# Mutating an antibody Fv against the Rof transcriptional antiterminator

The target is the Rof transcriptional antiterminator from Gammaproteobacteria: MTDYTPIDCGLHSEYELAIMHGDMLRLEWHDESCQPHIEPVKPLDLQAHNSEEFLLVETREGEKLQIRLDRIVHKETI

The starting Fv, numbered sequentially along each chain, is: VH: QVQLLQSGAELVRPGSSVKISCKASGYDFTSYAIHWVKQRPGQGLEWIGQINPGKGDTHYNGNFRDKATLTADKSSSTAYMHLSSLTSEDSAVYFCARPEPGYIYFLYWGQGTLVTVSA VL: DIQMTQSPASLSVSVGETVTITCRASENIYGFLIWYQQKQGKSPQLLVYAASNLADGVPSRFSGSGSGTQYSLKINSLQSEDFGSYYCQHTVQLPDTFGAGTKLEIK

All structures and binding changes here come from computer predictions, and none is measured.

1. VL Y30F leaves predicted affinity essentially unchanged. In CDR-L1, Tyr30 packs against Rof Glu76 and Ile78 while its backbone hydrogen-bonds to Rof Arg26. Phenylalanine keeps all of this, suggesting that the hydroxyl contributes little. The starting design remains the baseline.

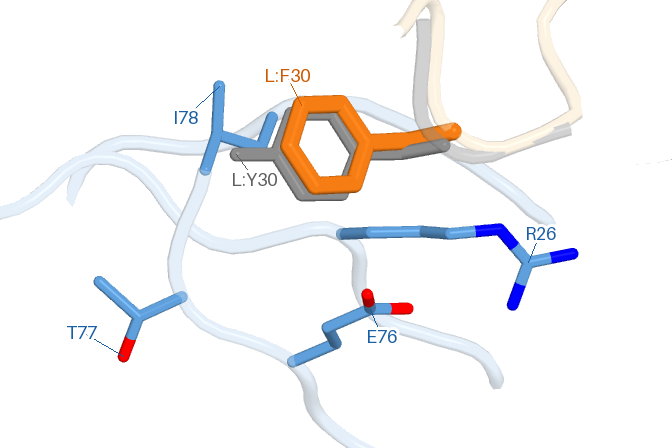
VL Y30F is shown near Rof Arg26, Glu76 and Ile78, with the old side chain in gray, the new one in orange and target residues in blue. Only one of the repeated predictions is pictured each time, with dashes for its possible hydrogen bonds; some don't hold up in repeat predictions, and the text doesn't count them.

2. With VH P99L, predicted affinity rises. Pro99 in CDR-H3 only grazes Rof Glu61, whereas leucine packs against it, and VH Tyr103 gains a contact with Rof Ile38. Leucine's longer reach probably fills spare room, and removing the proline may also let the loop settle differently. This candidate becomes the baseline.

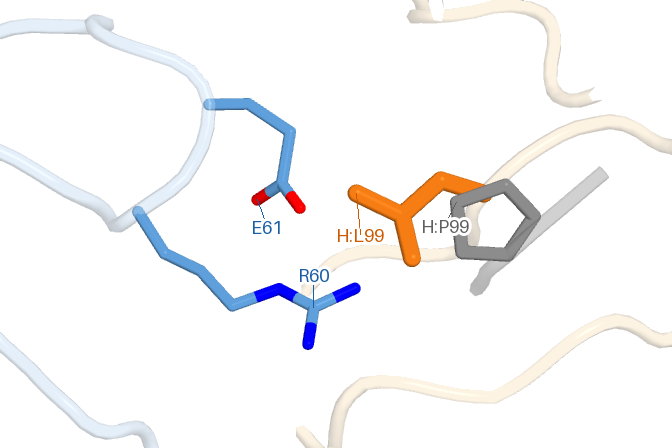
VH P99L is shown beside Rof Arg60 and Glu61.

3. VH Y103W makes no appreciable difference to predicted affinity. Like tyrosine, tryptophan at this CDR-H3 position rests on Rof Pro36 and Ile38, and it adds a hydrogen bond to the Pro36 backbone. This nonpolar patch seems to accept either ring, with no net reward for the extra bond. Tyr103 stays.

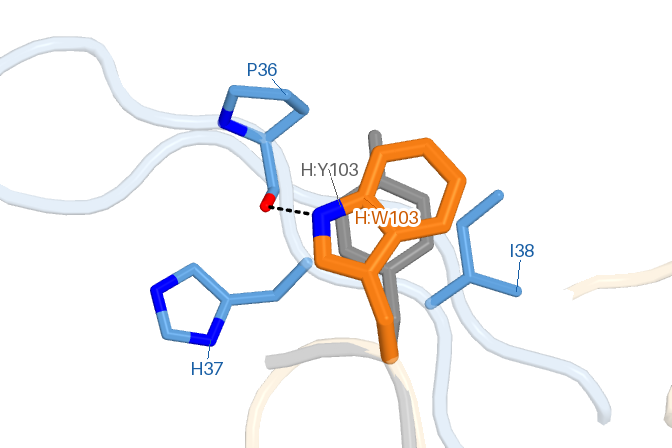
VH Y103W is shown with Rof Pro36, His37 and Ile38.

4. Predicted affinity falls when VH L99P is paired with VL Y30I. The restored proline loses the packing on Rof Glu61. VL Ile30 shifts from Rof Glu76 and Ile78 to Met24, Leu25 and Arg26, giving up its backbone hydrogen bond. VH Gly102 also loses a bond to Rof Glu39, and VL Val92 leaves Rof Ile78. New contacts elsewhere, including a hydrogen bond from VH Gln50 to Rof Glu61, do not compensate. Undoing P99L plausibly explains some of the drop, but the isoleucine's share is unknown. Neither mutation is kept.

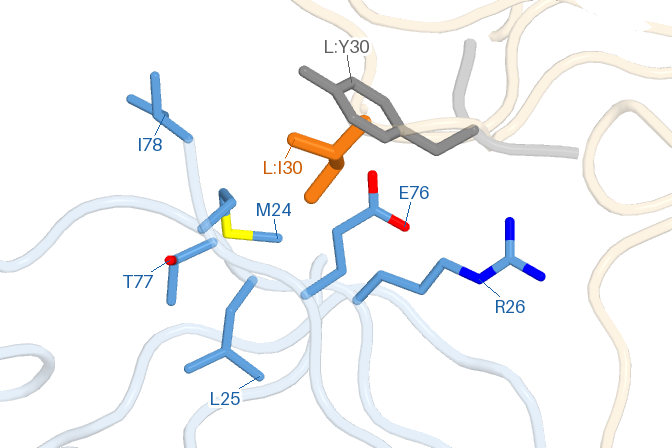
VL Y30I is shown with Rof Met24, Leu25, Arg26, Glu76 and Ile78.

5. VL Y30F, now in the presence of VH Leu99, holds predicted affinity level. The ring still lies against Rof Glu76 and Ile78, and the backbone bond to Rof Arg26 persists. The baseline keeps its tyrosine.

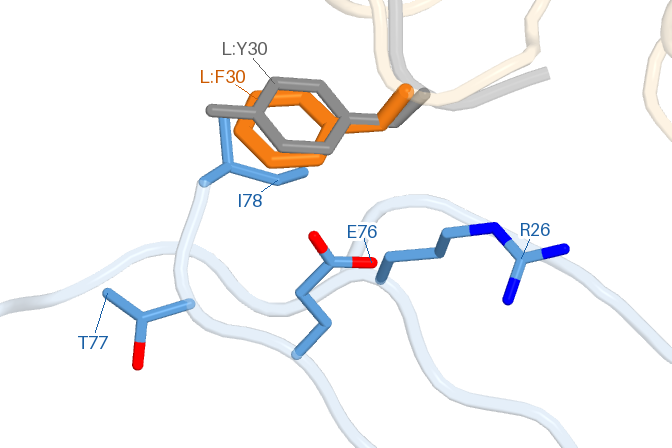
VL Y30F is shown alongside Rof Arg26, Glu76, Thr77 and Ile78.

6. Together, VH A33G and VL D96N cause predicted affinity to fall. Ala33 in CDR-H1 merely brushes Rof Glu61, and glycine makes no lasting contact. Asp96 in CDR-L3 forms a salt bridge with Rof Arg60, which disappears with the similarly sized but neutral asparagine. The lost charge pair is the likelier cause, although this candidate cannot separate it from any flexibility the glycine adds. Both mutations are dropped.

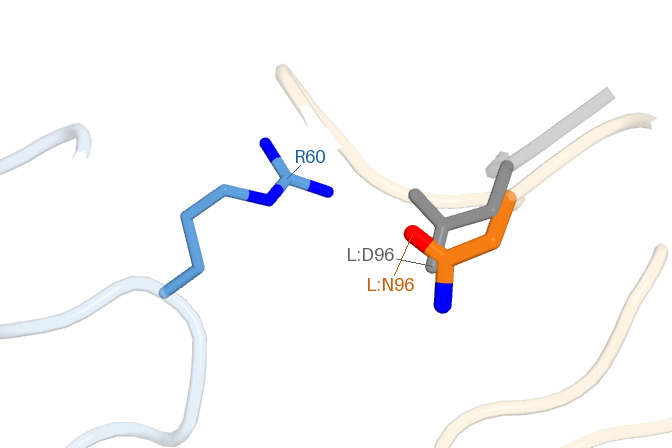
VL D96N is shown next to Rof Arg60.

7. Predicted affinity holds steady with VL Y30H. Histidine preserves the backbone bond to Rof Arg26 and the packing on Ile78, and it hydrogen-bonds to Rof Glu76 where tyrosine packs against it. Tyrosine, phenylalanine and histidine perform alike, so a flat ring of varying polarity appears to be enough here. The baseline is unchanged.

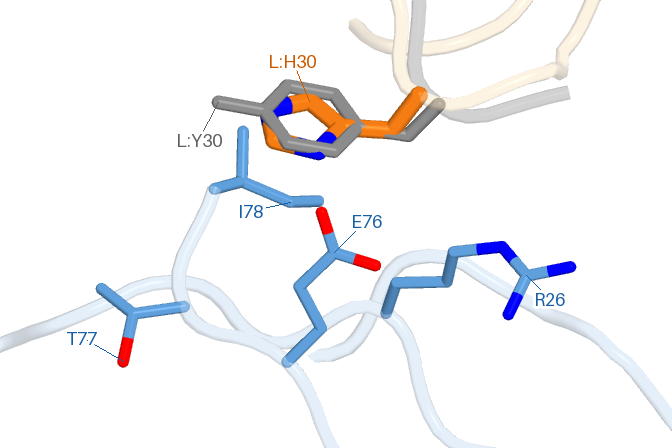
VL Y30H is shown near Rof Arg26, Glu76 and Ile78.

8. VL N53R brings a rise in predicted affinity. Neither asparagine nor arginine at this CDR-L2 position touches Rof consistently, so direct contacts do not explain the gain. One possibility is longer-range attraction between the added positive charge and a target surface rich in glutamate. Arg53 joins VH Leu99 in the baseline.

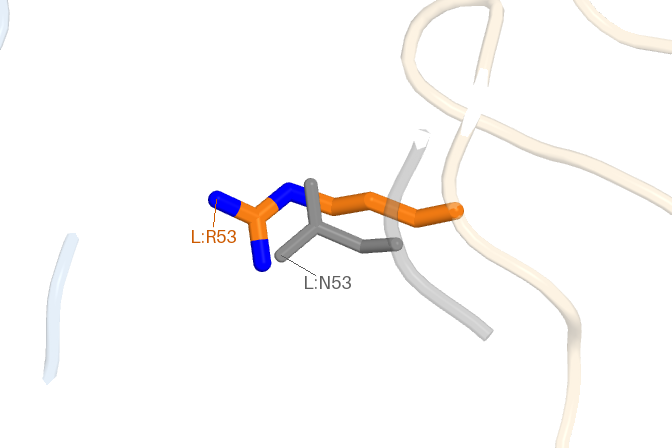
VL N53R is shown with no Rof residue close enough to be drawn.

9. On this new baseline, VL Y30F again has no clear effect on predicted affinity. Phenylalanine reproduces tyrosine's contacts with Rof Arg26, Glu76 and Ile78, so the hydroxyl still looks dispensable. With nothing gained, Tyr30 remains.

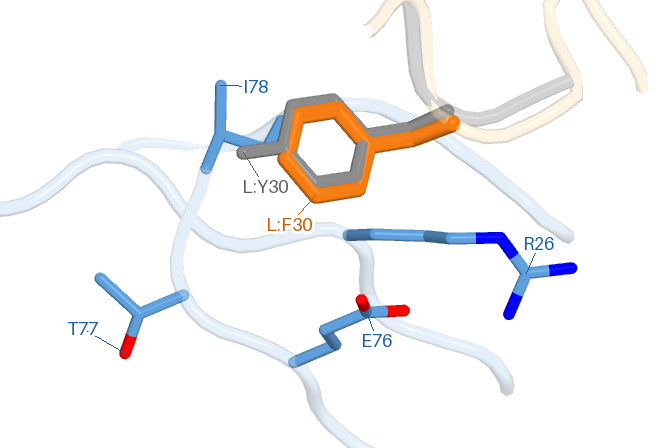
VL Y30F is shown with Rof Arg26, Glu76, Thr77 and Ile78.

10. Combine VH L99W with VL Y30F, and predicted affinity falls. Tryptophan reaches Rof Arg60 as well as Glu61, and VL Arg53 gains a salt bridge with Rof Glu28 and packing on Ile38. However, VH Tyr103 loses Rof Ile38, VL Val92 loses Rof Ile78, and VL Phe30 no longer packs on Rof Glu76. Since Y30F alone is neutral on this baseline, suspicion rests on the tryptophan, whose bulk may push neighboring loops out of register. The pair is discarded.

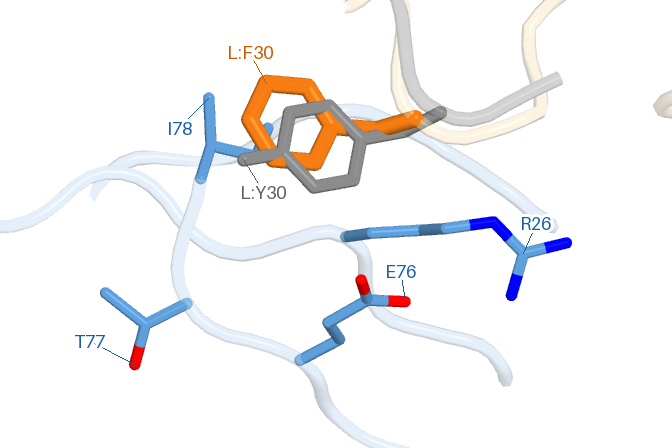
VL Y30F, one mutation of this pair, is shown near Rof Arg26, Glu76 and Ile78.

11. Predicted affinity falls sharply with VH I104H. Ile104 in CDR-H3 packs against Rof Glu39 and Arg60. Histidine retains both contacts and adds a hydrogen bond to Rof Glu61. VH Tyr103 also bonds to the Rof Pro36 backbone and VL Arg53 pairs with Rof Glu28, while VL Val92 loses Rof Ile78. The contacts alone hardly account for so large a drop. A polar ring may be costly to strip of water in a space suited to a branched hydrocarbon. Ile104 is retained.

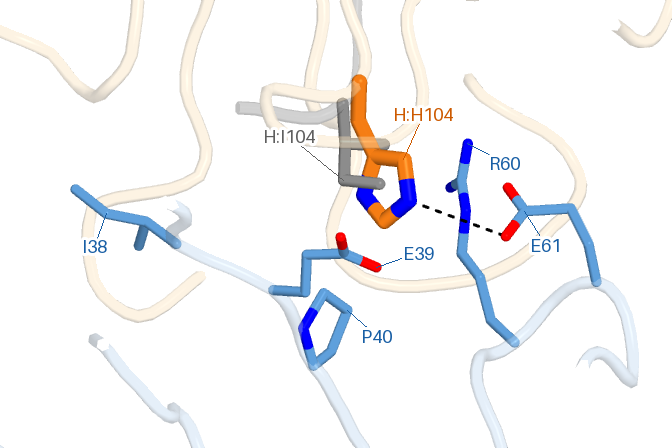
VH I104H is shown among Rof Glu39, Pro40, Arg60 and Glu61.

12. VL V92S sends predicted affinity into a steep fall. Val92 in CDR-L3 packs on Rof Ile78, but the smaller, polar serine loses that contact and only skims Rof Pro40 and Arg60. The hydrophobic pairing therefore looks important, in keeping with its absence from candidates 4, 10 and 11. The baseline keeps valine.

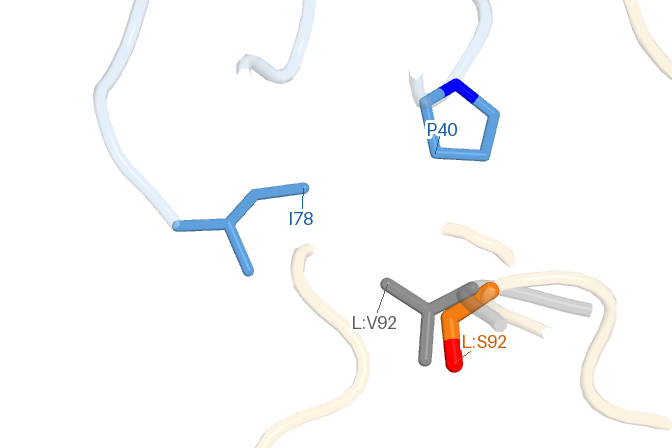
VL V92S is shown with Rof Pro40 and Ile78.

13. For VL F32A, predicted affinity falls by a wide margin. Phe32 in CDR-L1 spans Rof Arg26, Ile38, Glu39 and Pro40. With alanine, the Fv can no longer be placed on the target with confidence, so no new contacts can be described. The ring probably serves as a central anchor that a methyl group cannot replace, and it stays.

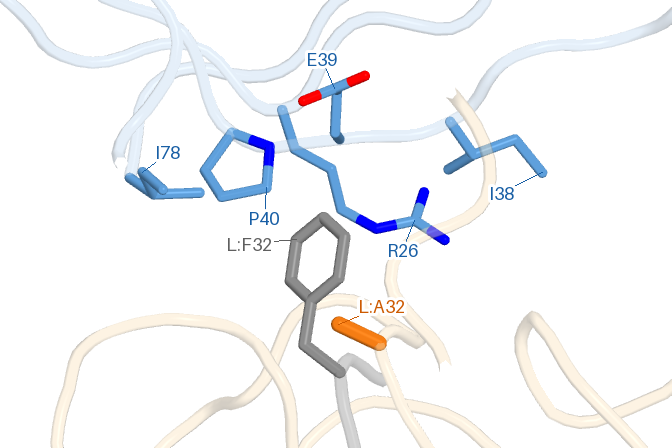
VL F32A is shown with Rof Arg26, Ile38, Glu39 and Pro40.

14. VH Y103F and VL L94F jointly make predicted affinity rise. Phe103 keeps tyrosine's packing on Rof Pro36 and Ile38. In CDR-L3, Leu94 has only a glancing contact with Rof Arg60, whereas Phe94 packs against it. Aromatic rings often sit well against arginine, which offers a plausible explanation, but neither mutation is tested alone and the credit cannot be divided. Both enter the baseline.

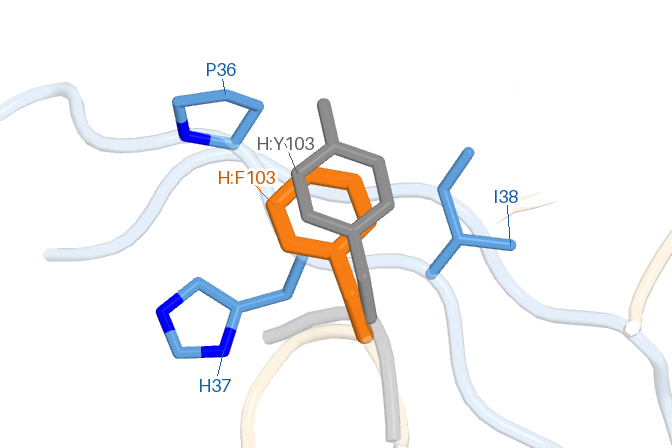
VH Y103F is shown beside Rof Pro36, His37 and Ile38.

15. With VH I104T, predicted affinity falls. Threonine trades isoleucine's packing on Rof Glu39 for contacts with Pro40 and Arg60, and VH Lys55 loses its hydrogen bond to the Rof Gly62 backbone. A new hydrogen bond from VH His35 to Rof Glu61 and a salt bridge from VL Arg53 to Rof Glu28 do not make up the difference. As with histidine, the result suggests that position 104 prefers a nonpolar side chain despite its charged neighbors. The mutation is not kept.

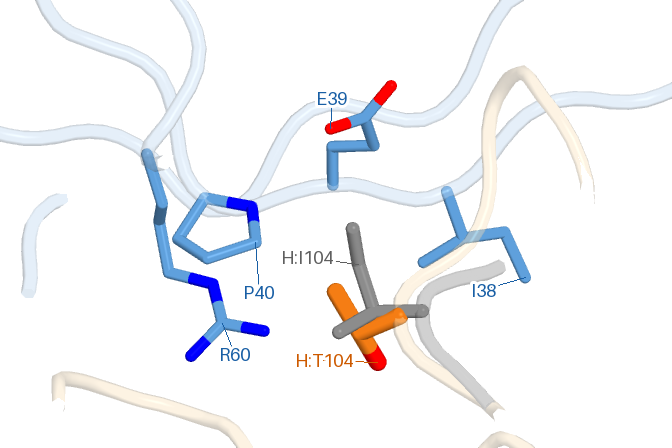
VH I104T is shown among Rof Glu39, Pro40 and Arg60.

The best design overall is candidate 14, which carries VH P99L and Y103F with VL N53R and L94F. Its predicted affinity is far above that of the starting Fv, and its interface is modelled with confidence. Its sequence is: VH: QVQLLQSGAELVRPGSSVKISCKASGYDFTSYAIHWVKQRPGQGLEWIGQINPGKGDTHYNGNFRDKATLTADKSSSTAYMHLSSLTSEDSAVYFCARLEPGFIYFLYWGQGTLVTVSA VL: DIQMTQSPASLSVSVGETVTITCRASENIYGFLIWYQQKQGKSPQLLVYAASRLADGVPSRFSGSGSGTQYSLKINSLQSEDFGSYYCQHTVQFPDTFGAGTKLEIK

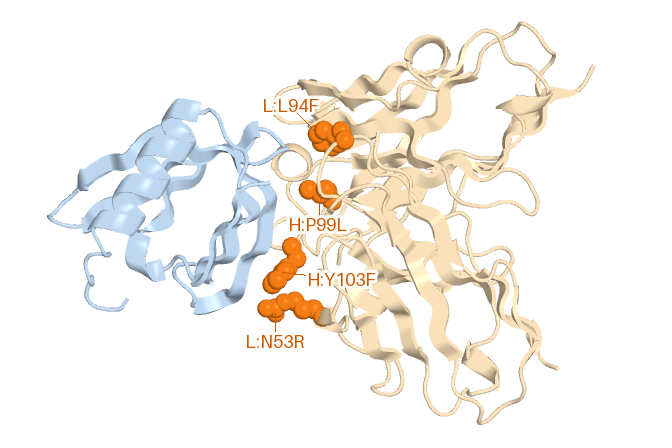
The whole final complex is shown with Rof in pale blue, the Fv in pale orange and the side chains that differ from the start as orange spheres.

Against Rof, the predictions favor close nonpolar packing, even beside charged residues. They call for a large ring at VL Phe32 over Rof Arg26 and Ile38 to Pro40, a hydrophobic VL Val92 against Rof Ile78, and a branched, nonpolar VH Ile104 against Rof Glu39. VH position 99 does best with mid-sized leucine beside Rof Glu61. VL position 30 and VH position 103 each accept several aromatic side chains.

Around Rof Arg60, the favored arrangement is a negative charge at VL Asp96 and a ring at VL Phe94, though both are varied only in paired mutations. Arginine is preferred to asparagine at VL position 53, for reasons that remain uncertain. Hydrogen bonds to the Rof backbone from VH Asn52, Lys55 and Gly102, and from the backbones of VL Tyr30 and Thr91 to the two Rof arginines, complete the modelled interface.

The predictions argue against shrinking VL Phe32, putting polar residues at VL position 92 or VH position 104, and crowding VH position 99. An added hydrogen bond or salt bridge is no assurance of higher predicted affinity, especially when existing packing is lost along the way.